Designing a nanobody against a conserved Lactobacillaceae protein

Oily side chains favor burial, while charged ones are costly to bury without a partner. The site on our target, a conserved cytosolic protein from Lactobacillaceae, mixes both kinds across its helices and loops, and a nanobody must accommodate them together. All structures and outcomes here are model predictions, untested by experiment.

Target sequence: MNNYSYPIFPDWSKEELMDMMALYNAVESAYEDANGVNAEKVVKLYNRFREINPAKMEQKQIDRDFQNISDYSIYKTFQAATKAKTKNIRM

Starting nanobody: QVQLQESGGGLVQAGGSLRLTCALSERAARRSAQGWFRQPPGKEREFVASLIVVIGEAHYTDSVKGRFTISRDNAENTLYLQMNSLKTEDTAVYYCAAFRDSETFDPSGVAYWGQGTQVTVSS

Co-folded model of the target and the binder:
Amino acid sequence: MNNYSYPIFPDWSKEELMDMMALYNAVESAYEDANGVNAEKVVKLYNRFREINPAKMEQKQIDRDFQNISDYSIYKTFQAATKAKTKNIRM
Amino acid sequence: QVQLQESGGGLVQAGGSLRLTCALSERAARRSAQGWFRQPPGKEREFVASLIVVIGEAHYTDSVKGRFTISRDNAENTLYLQMNSLKTEDTAVYYCAAFRDSETFDPSGVAYWGQGTQVTVSS
């Protein structure tokens, strides 16, 4: 793989790959951006992530691998988004 | 901490070529899209080119299409802008950027900015 180190599965279509990258970007924004990230967007992208990767073992592996690389948690970001009282969340 | 560092700017005659280089930190290199902006004298910073890294898809502002090429050296975490057929209106400070996502390529969509490198095109 190029120097893009986040988890990429070779059986993802181009559309699925773009949706997974969008989730990773949203989690990065939640941790890094002063304005955070839109909570509804996080929930939508997380639900899409589960559609792309229906096996829970794969979901946990992706979250673990992403966290090992970035220090950010996809799942905790999703949990914060589901509990959000504002449009944006920050982690 | 510096996430992007540009080099390769300078003075060049119209019709000439220049290659800009951007050294990317690991954090900047992980972003799904990276690119170049420029700020001409007395004007606001404007989009030049972007690259969606994993799929290799490039986008360009109309004024540079066919003359500029964005590319990436994956082994060295290095982003390039090859600028051919330079015009005096290409004179600007050029900035490397890592985007927040692969969809928003205006300045508001930038997560990390480089420091800038001056390109001056003389007639």

Numbering runs sequentially along each chain, without an antibody scheme. Each candidate edits the nanobody and is compared with the parent sequence, the best design so far.

1. What does R100E, a charge reversal in CDR3, do? Result: the candidate is predicted to bind worse. Arg100 forms a salt bridge with the target's Asp33, whereas glutamate only grazes the target's Lys41. The pose shifts and CDR1's contacts rearrange, plausibly because like charges now repel.

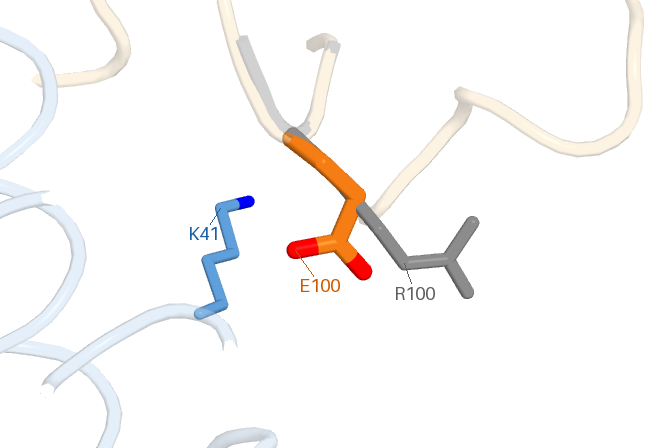
R100E near target Lys41, with the old binder overlaid on the new pose, the old side chain gray, the new one orange and target residues blue. Throughout, dashed lines are the polar contacts of just the one model drawn; the description keeps to bonds found in a majority of the models.

2. How does A29G in CDR1 fare? Result: a predicted gain, and it joins the parent sequence. Neither residue holds a steady target contact. Elsewhere, binder Arg31 gains a salt bridge with target Asp33, while binder Asn74 leaves target Asn2. Glycine's flexibility may let the loop settle differently.

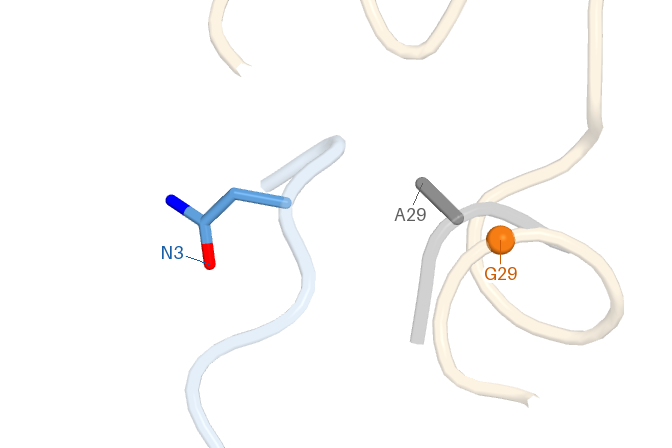
A29G with target Asn3.

3. What happens with R30V in CDR1? Result: the modelled interface deteriorates sharply. Arg30 hydrogen-bonds to the target's Tyr6 and rests against it; with valine, the model finds no reliable binding arrangement. A short side chain branched near the backbone may lack the necessary reach.

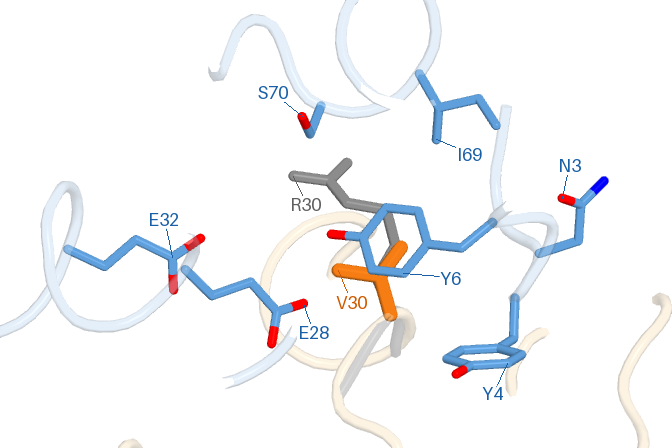
R30V overlaid on the earlier pose, near target Tyr6 and Ile69.

4. And S32A, also in CDR1? Result: it underperforms in silico. Ser32 hydrogen-bonds to the target's Asn25 and lies against Tyr4 and Met21. Alanine keeps only the Met21 contact, suggesting that the hydroxyl matters.

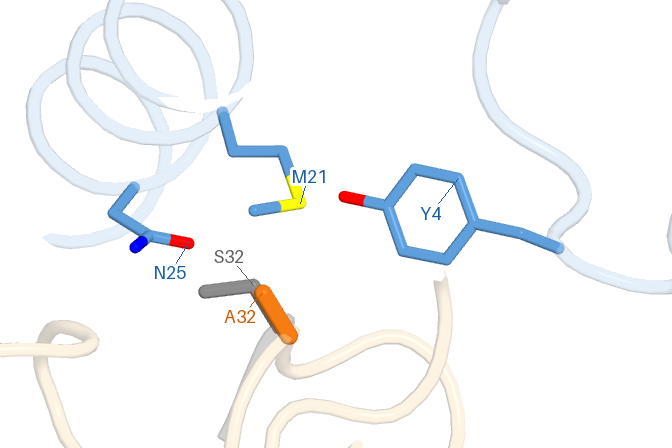
S32A with target Tyr4, Met21 and Asn25.

5. What follows from E57R, a charge reversal in CDR2? Result: a large predicted loss. Glu57 pairs with the target's Lys14, and the arginine candidate has no dependable pose. Placing positive charge opposite a lysine is the likely problem.

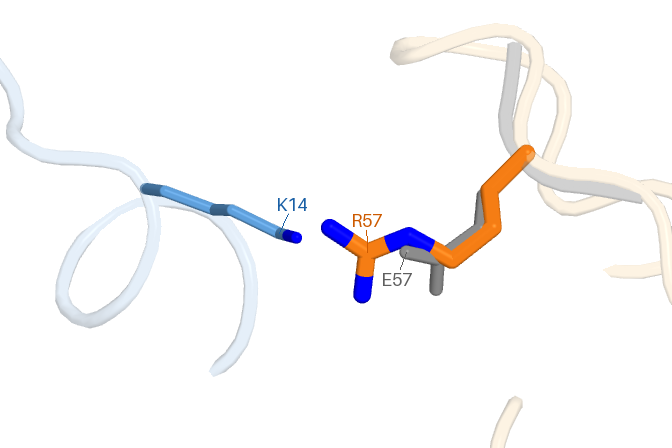
E57R overlaid on the earlier pose, beside target Lys14.

6. How does S102F in CDR3 compare? Result: the modelled interface improves, and the edit is kept. Serine only brushes the target's Met18 and Asn25, while phenylalanine covers Met18, Met21 and Ala22. Burying this oily helical patch probably drives the gain. Other contacts shift too: binder Ile55 replaces Ile52 against Met18, and binder Arg30 reaches target Ile69, while Arg31 loses its bridge to target Asp33.

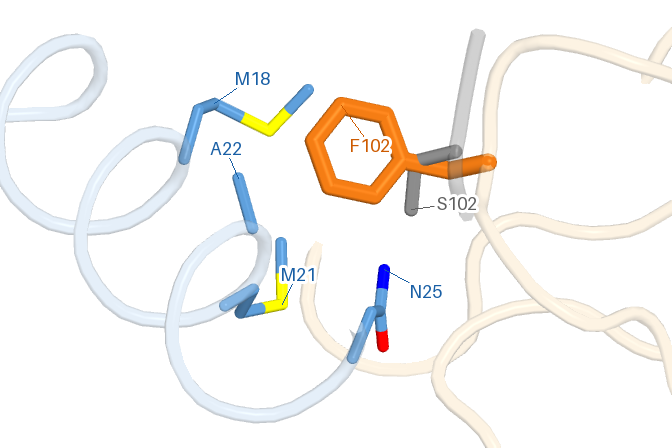
S102F with target Met18, Met21, Ala22 and Asn25.

7. What does V53R do in CDR2? Result: the candidate is a much poorer predicted binder. Both residues use their backbone to hydrogen-bond to the target's Asn2. Arginine trades valine's packing there for contact with Asn3 and Tyr4, and bonds to Asn3's backbone. Binder Arg30 loses target Ile69, but the contacts do not readily explain so large a drop.

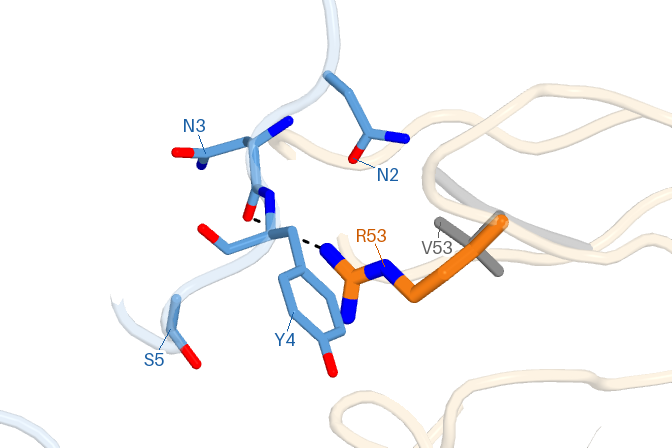
V53R with target Asn2, Asn3 and Tyr4.

8. What about R30L in CDR1? Result: it outperforms the parent sequence in silico and replaces it. Leucine gives up arginine's hydrogen bond to the target's Tyr6 but still nestles against Tyr6 and Ile69. Binder Arg27 also gains bonds to target Ser70 and Asp71. Leucine may supply nonpolar reach that valine lacked, although valine was tried in an earlier parent.

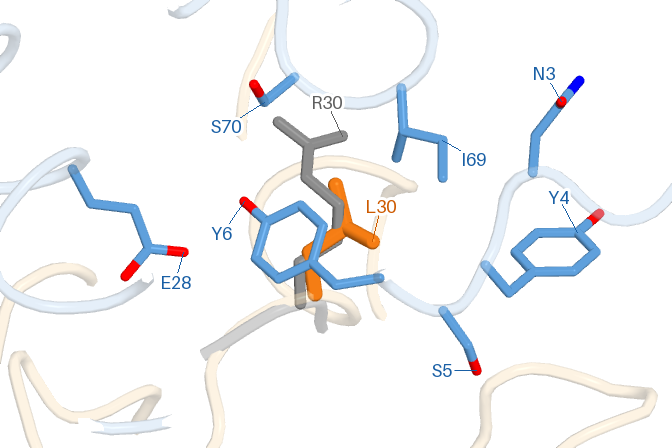
R30L with target Tyr6, Ile69 and Ser70.

9. How does L30Y fare at the same position? Result: a predicted loss. Tyrosine retains leucine's contacts with the target's Tyr6 and Ile69 and adds Ser5. Touching more does not help here, perhaps because a rigid ring fits less comfortably.

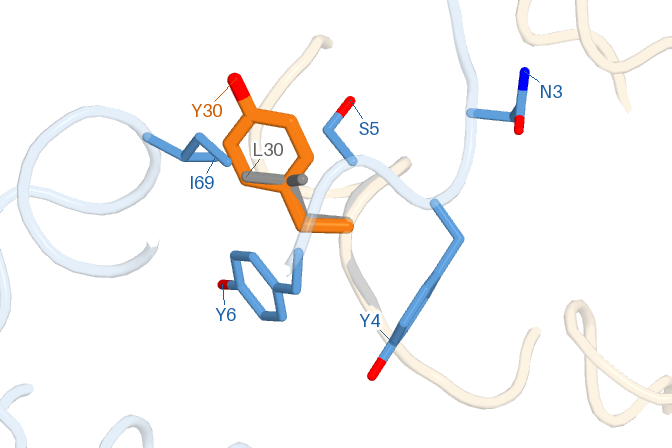
L30Y with target Ser5, Tyr6 and Ile69.

10. What comes of adding a hydroxyl in CDR3 with F102Y? Result: the candidate is a poorer predicted binder. Tyrosine covers the same target residues, Met18, Met21 and Ala22, and hydrogen-bonds to Met18's backbone. That bond may not repay the cost of taking a hydroxyl out of water.

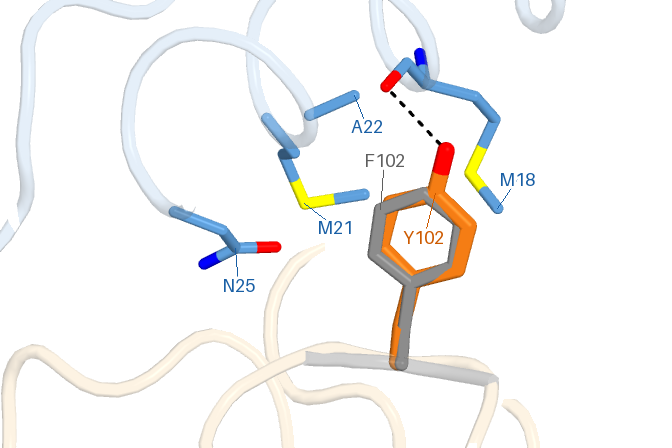
F102Y with target Met18, Met21 and Ala22.

11. What is the effect of R27V in CDR1? Result: it is predicted to bind far worse. Arg27 forms a salt bridge with the target's Asp71 and hydrogen-bonds to Tyr72 and the backbone of Ser70. Valine merely skims the target's Glu32, apparently lacking the length and polar tip this network needs.

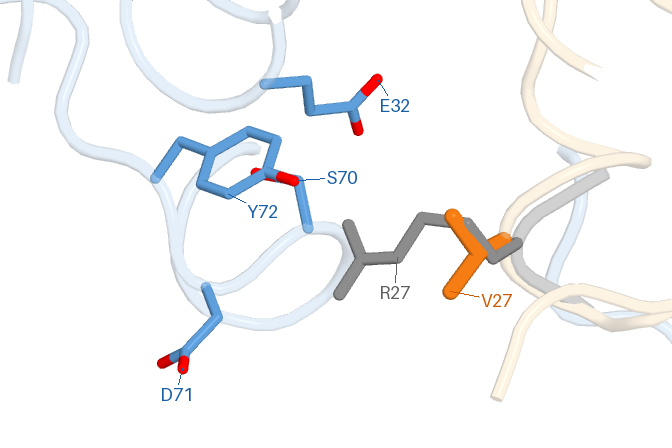
R27V with target Glu32, Ser70, Asp71 and Tyr72.

12. How does F102W in CDR3 perform? Result: the modelled interface deteriorates markedly. Tryptophan meets the target's Met18, Met21 and Ala22, just as phenylalanine does, so the contacts leave the loss unexplained. Its larger ring system may be an awkward fit.

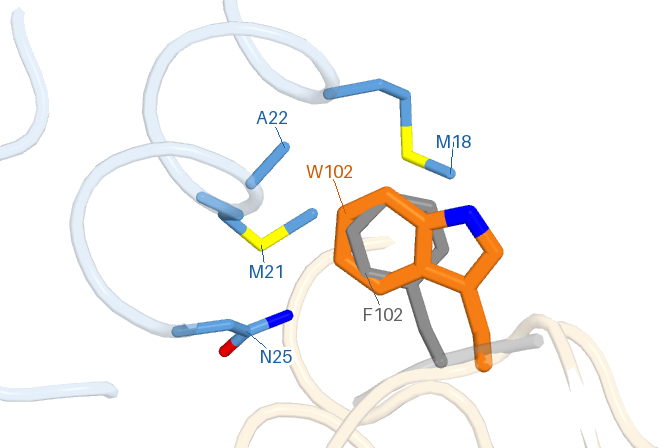
F102W with target Met18, Met21 and Ala22.

13. What happens when R100Q makes this CDR3 position neutral? Result: a large predicted loss. Arginine's salt bridge to the target's Asp33 gives way to glancing contact with Asn25, Ser29 and Asp33. Together with the glutamate candidate, this suggests that positive charge matters here, beyond simply avoiding repulsion.

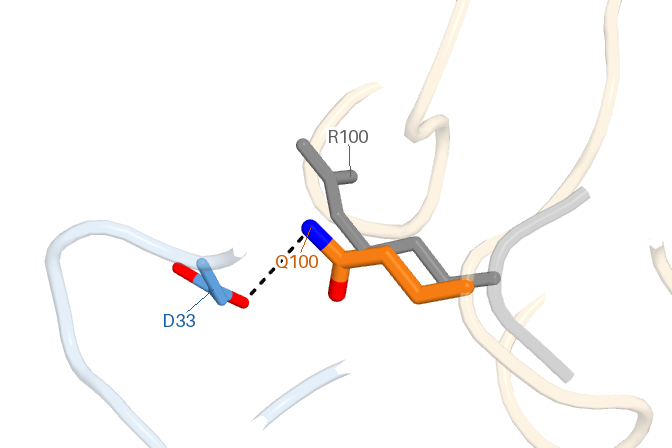
R100Q with target Asp33.

14. And I52G in CDR2? Result: it badly underperforms in silico. Ile52 makes only marginal contact with the target's Met21, yet glycine leaves the model unable to place the binder reliably. Direct contact does not account for this; isoleucine may support the loop's shape.

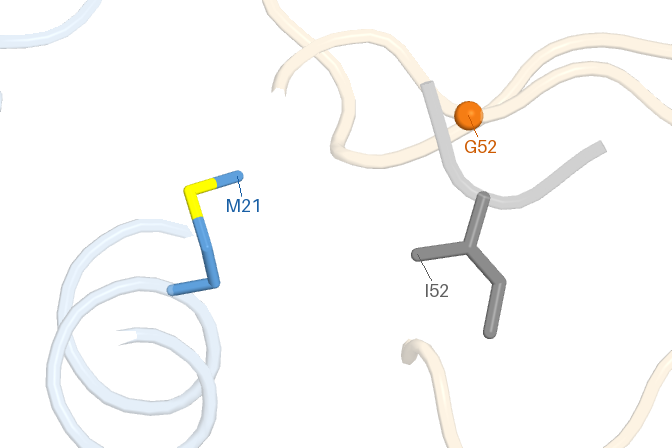
I52G with target Met21.

15. What does R31N do in CDR1? Result: the candidate is predicted to bind much worse. Arg31 lies along the target's Glu28 and forms salt bridges with Glu28 and Glu32. With the shorter, neutral asparagine, no convincing pose emerges, suggesting that polarity alone cannot satisfy these acids.

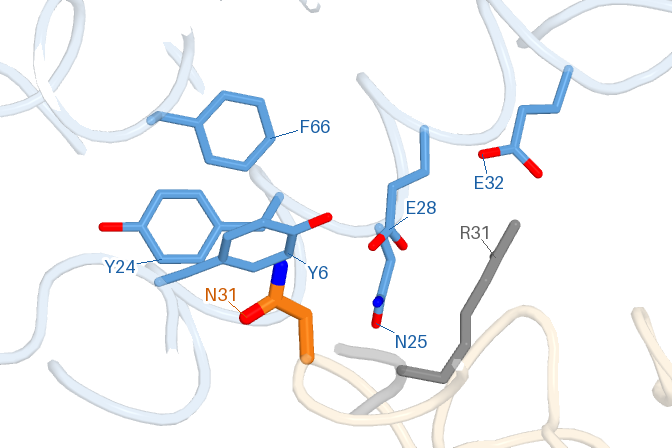
R31N overlaid on the earlier pose, near target Glu28 and Glu32.

16. How does a nonpolar residue fare there, with R31I? Result: a steep predicted loss. The binder's placement is again uncertain. Isoleucine could offer packing but cannot replace arginine's charge pairing with the target's Glu28 and Glu32, the likely requirement that both replacements miss.

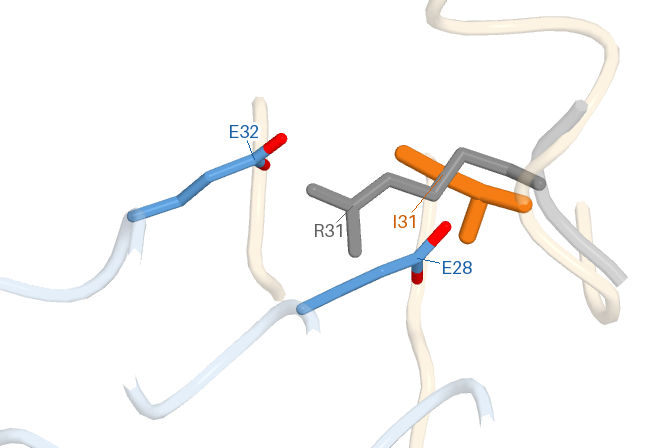
R31I with target Glu28 and Glu32.

17. What about L30F in CDR1? Result: it underperforms in silico. Phenylalanine sits against the target's Tyr6 and Ile69 as leucine does, and binder Asn74 gains a backbone hydrogen bond to target Asn3. These contacts give no clear reason for the loss, though both aromatic candidates point to shape.

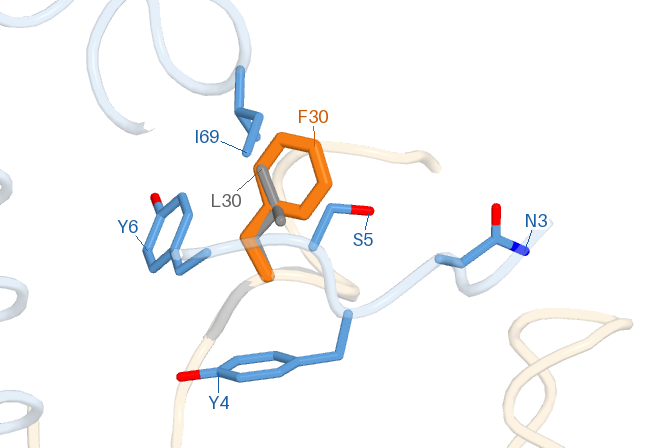
L30F with target Asn3, Tyr6 and Ile69.

18. What is the effect of S32Q in CDR1? Result: the candidate is a far poorer predicted binder. Glutamine leans on the target's Met21 but loses serine's hydrogen bond to Asn25. Alanine lost that bond too, so the position seems to need a polar group at serine's short reach.

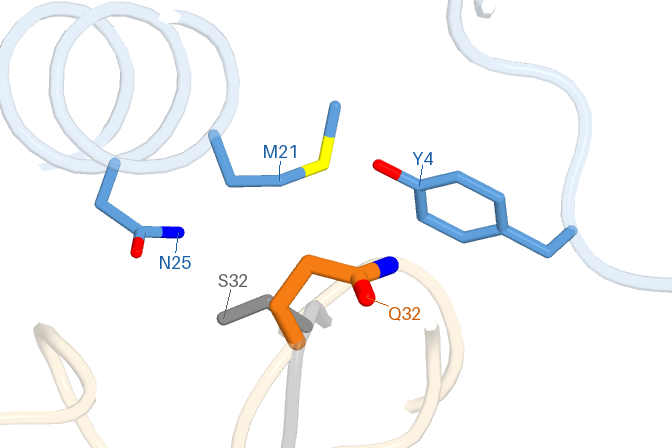
S32Q with target Tyr4, Met21 and Asn25.

The best design carries A29G, R30L and S102F. It has a confidently modelled interface and is predicted to bind far better than the starting nanobody.

Final sequence: QVQLQESGGGLVQAGGSLRLTCALSERAGLRSAQGWFRQPPGKEREFVASLIVVIGEAHYTDSVKGRFTISRDNAENTLYLQMNSLKTEDTAVYYCAAFRDFETFDPSGVAYWGQGTQVTVSS

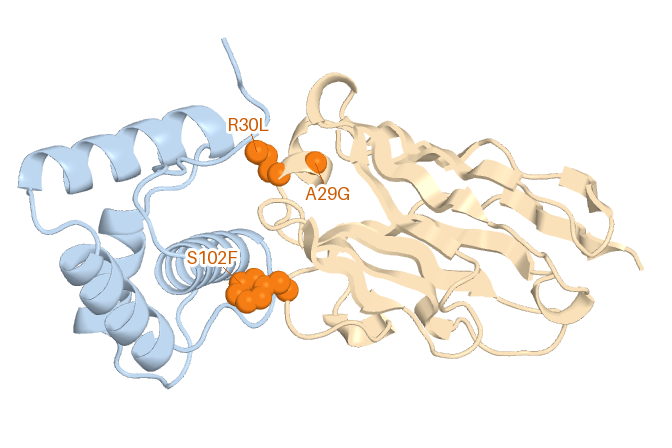
The final complex, with the target pale blue, the binder pale orange and side chains that differ from the start as orange spheres.

What does this target want? The predictions favor well-fitted nonpolar side chains on its oily patches: binder Phe102 over target Met18, Met21 and Ala22, and binder Leu30 against target Tyr6 and Ile69. Binder Val54 and Ile55, never varied, add packing on the same helix as Phe102.

On the acidic side, the predictions favor arginines at binder positions 27, 31 and 100, facing the target's Asp71, its Glu28 and Glu32, and its Asp33, respectively. They also favor a small hydroxyl at 32 for target Asn25, glycine at 29, and keeping Ile52, which may support CDR2.

They disfavor removing those positive charges, introducing arginine at 53 or 57, using valine or an aromatic ring at 30, and enlarging Phe102 to tyrosine or tryptophan. In these models, matching charge and shape counts for more than adding contacts.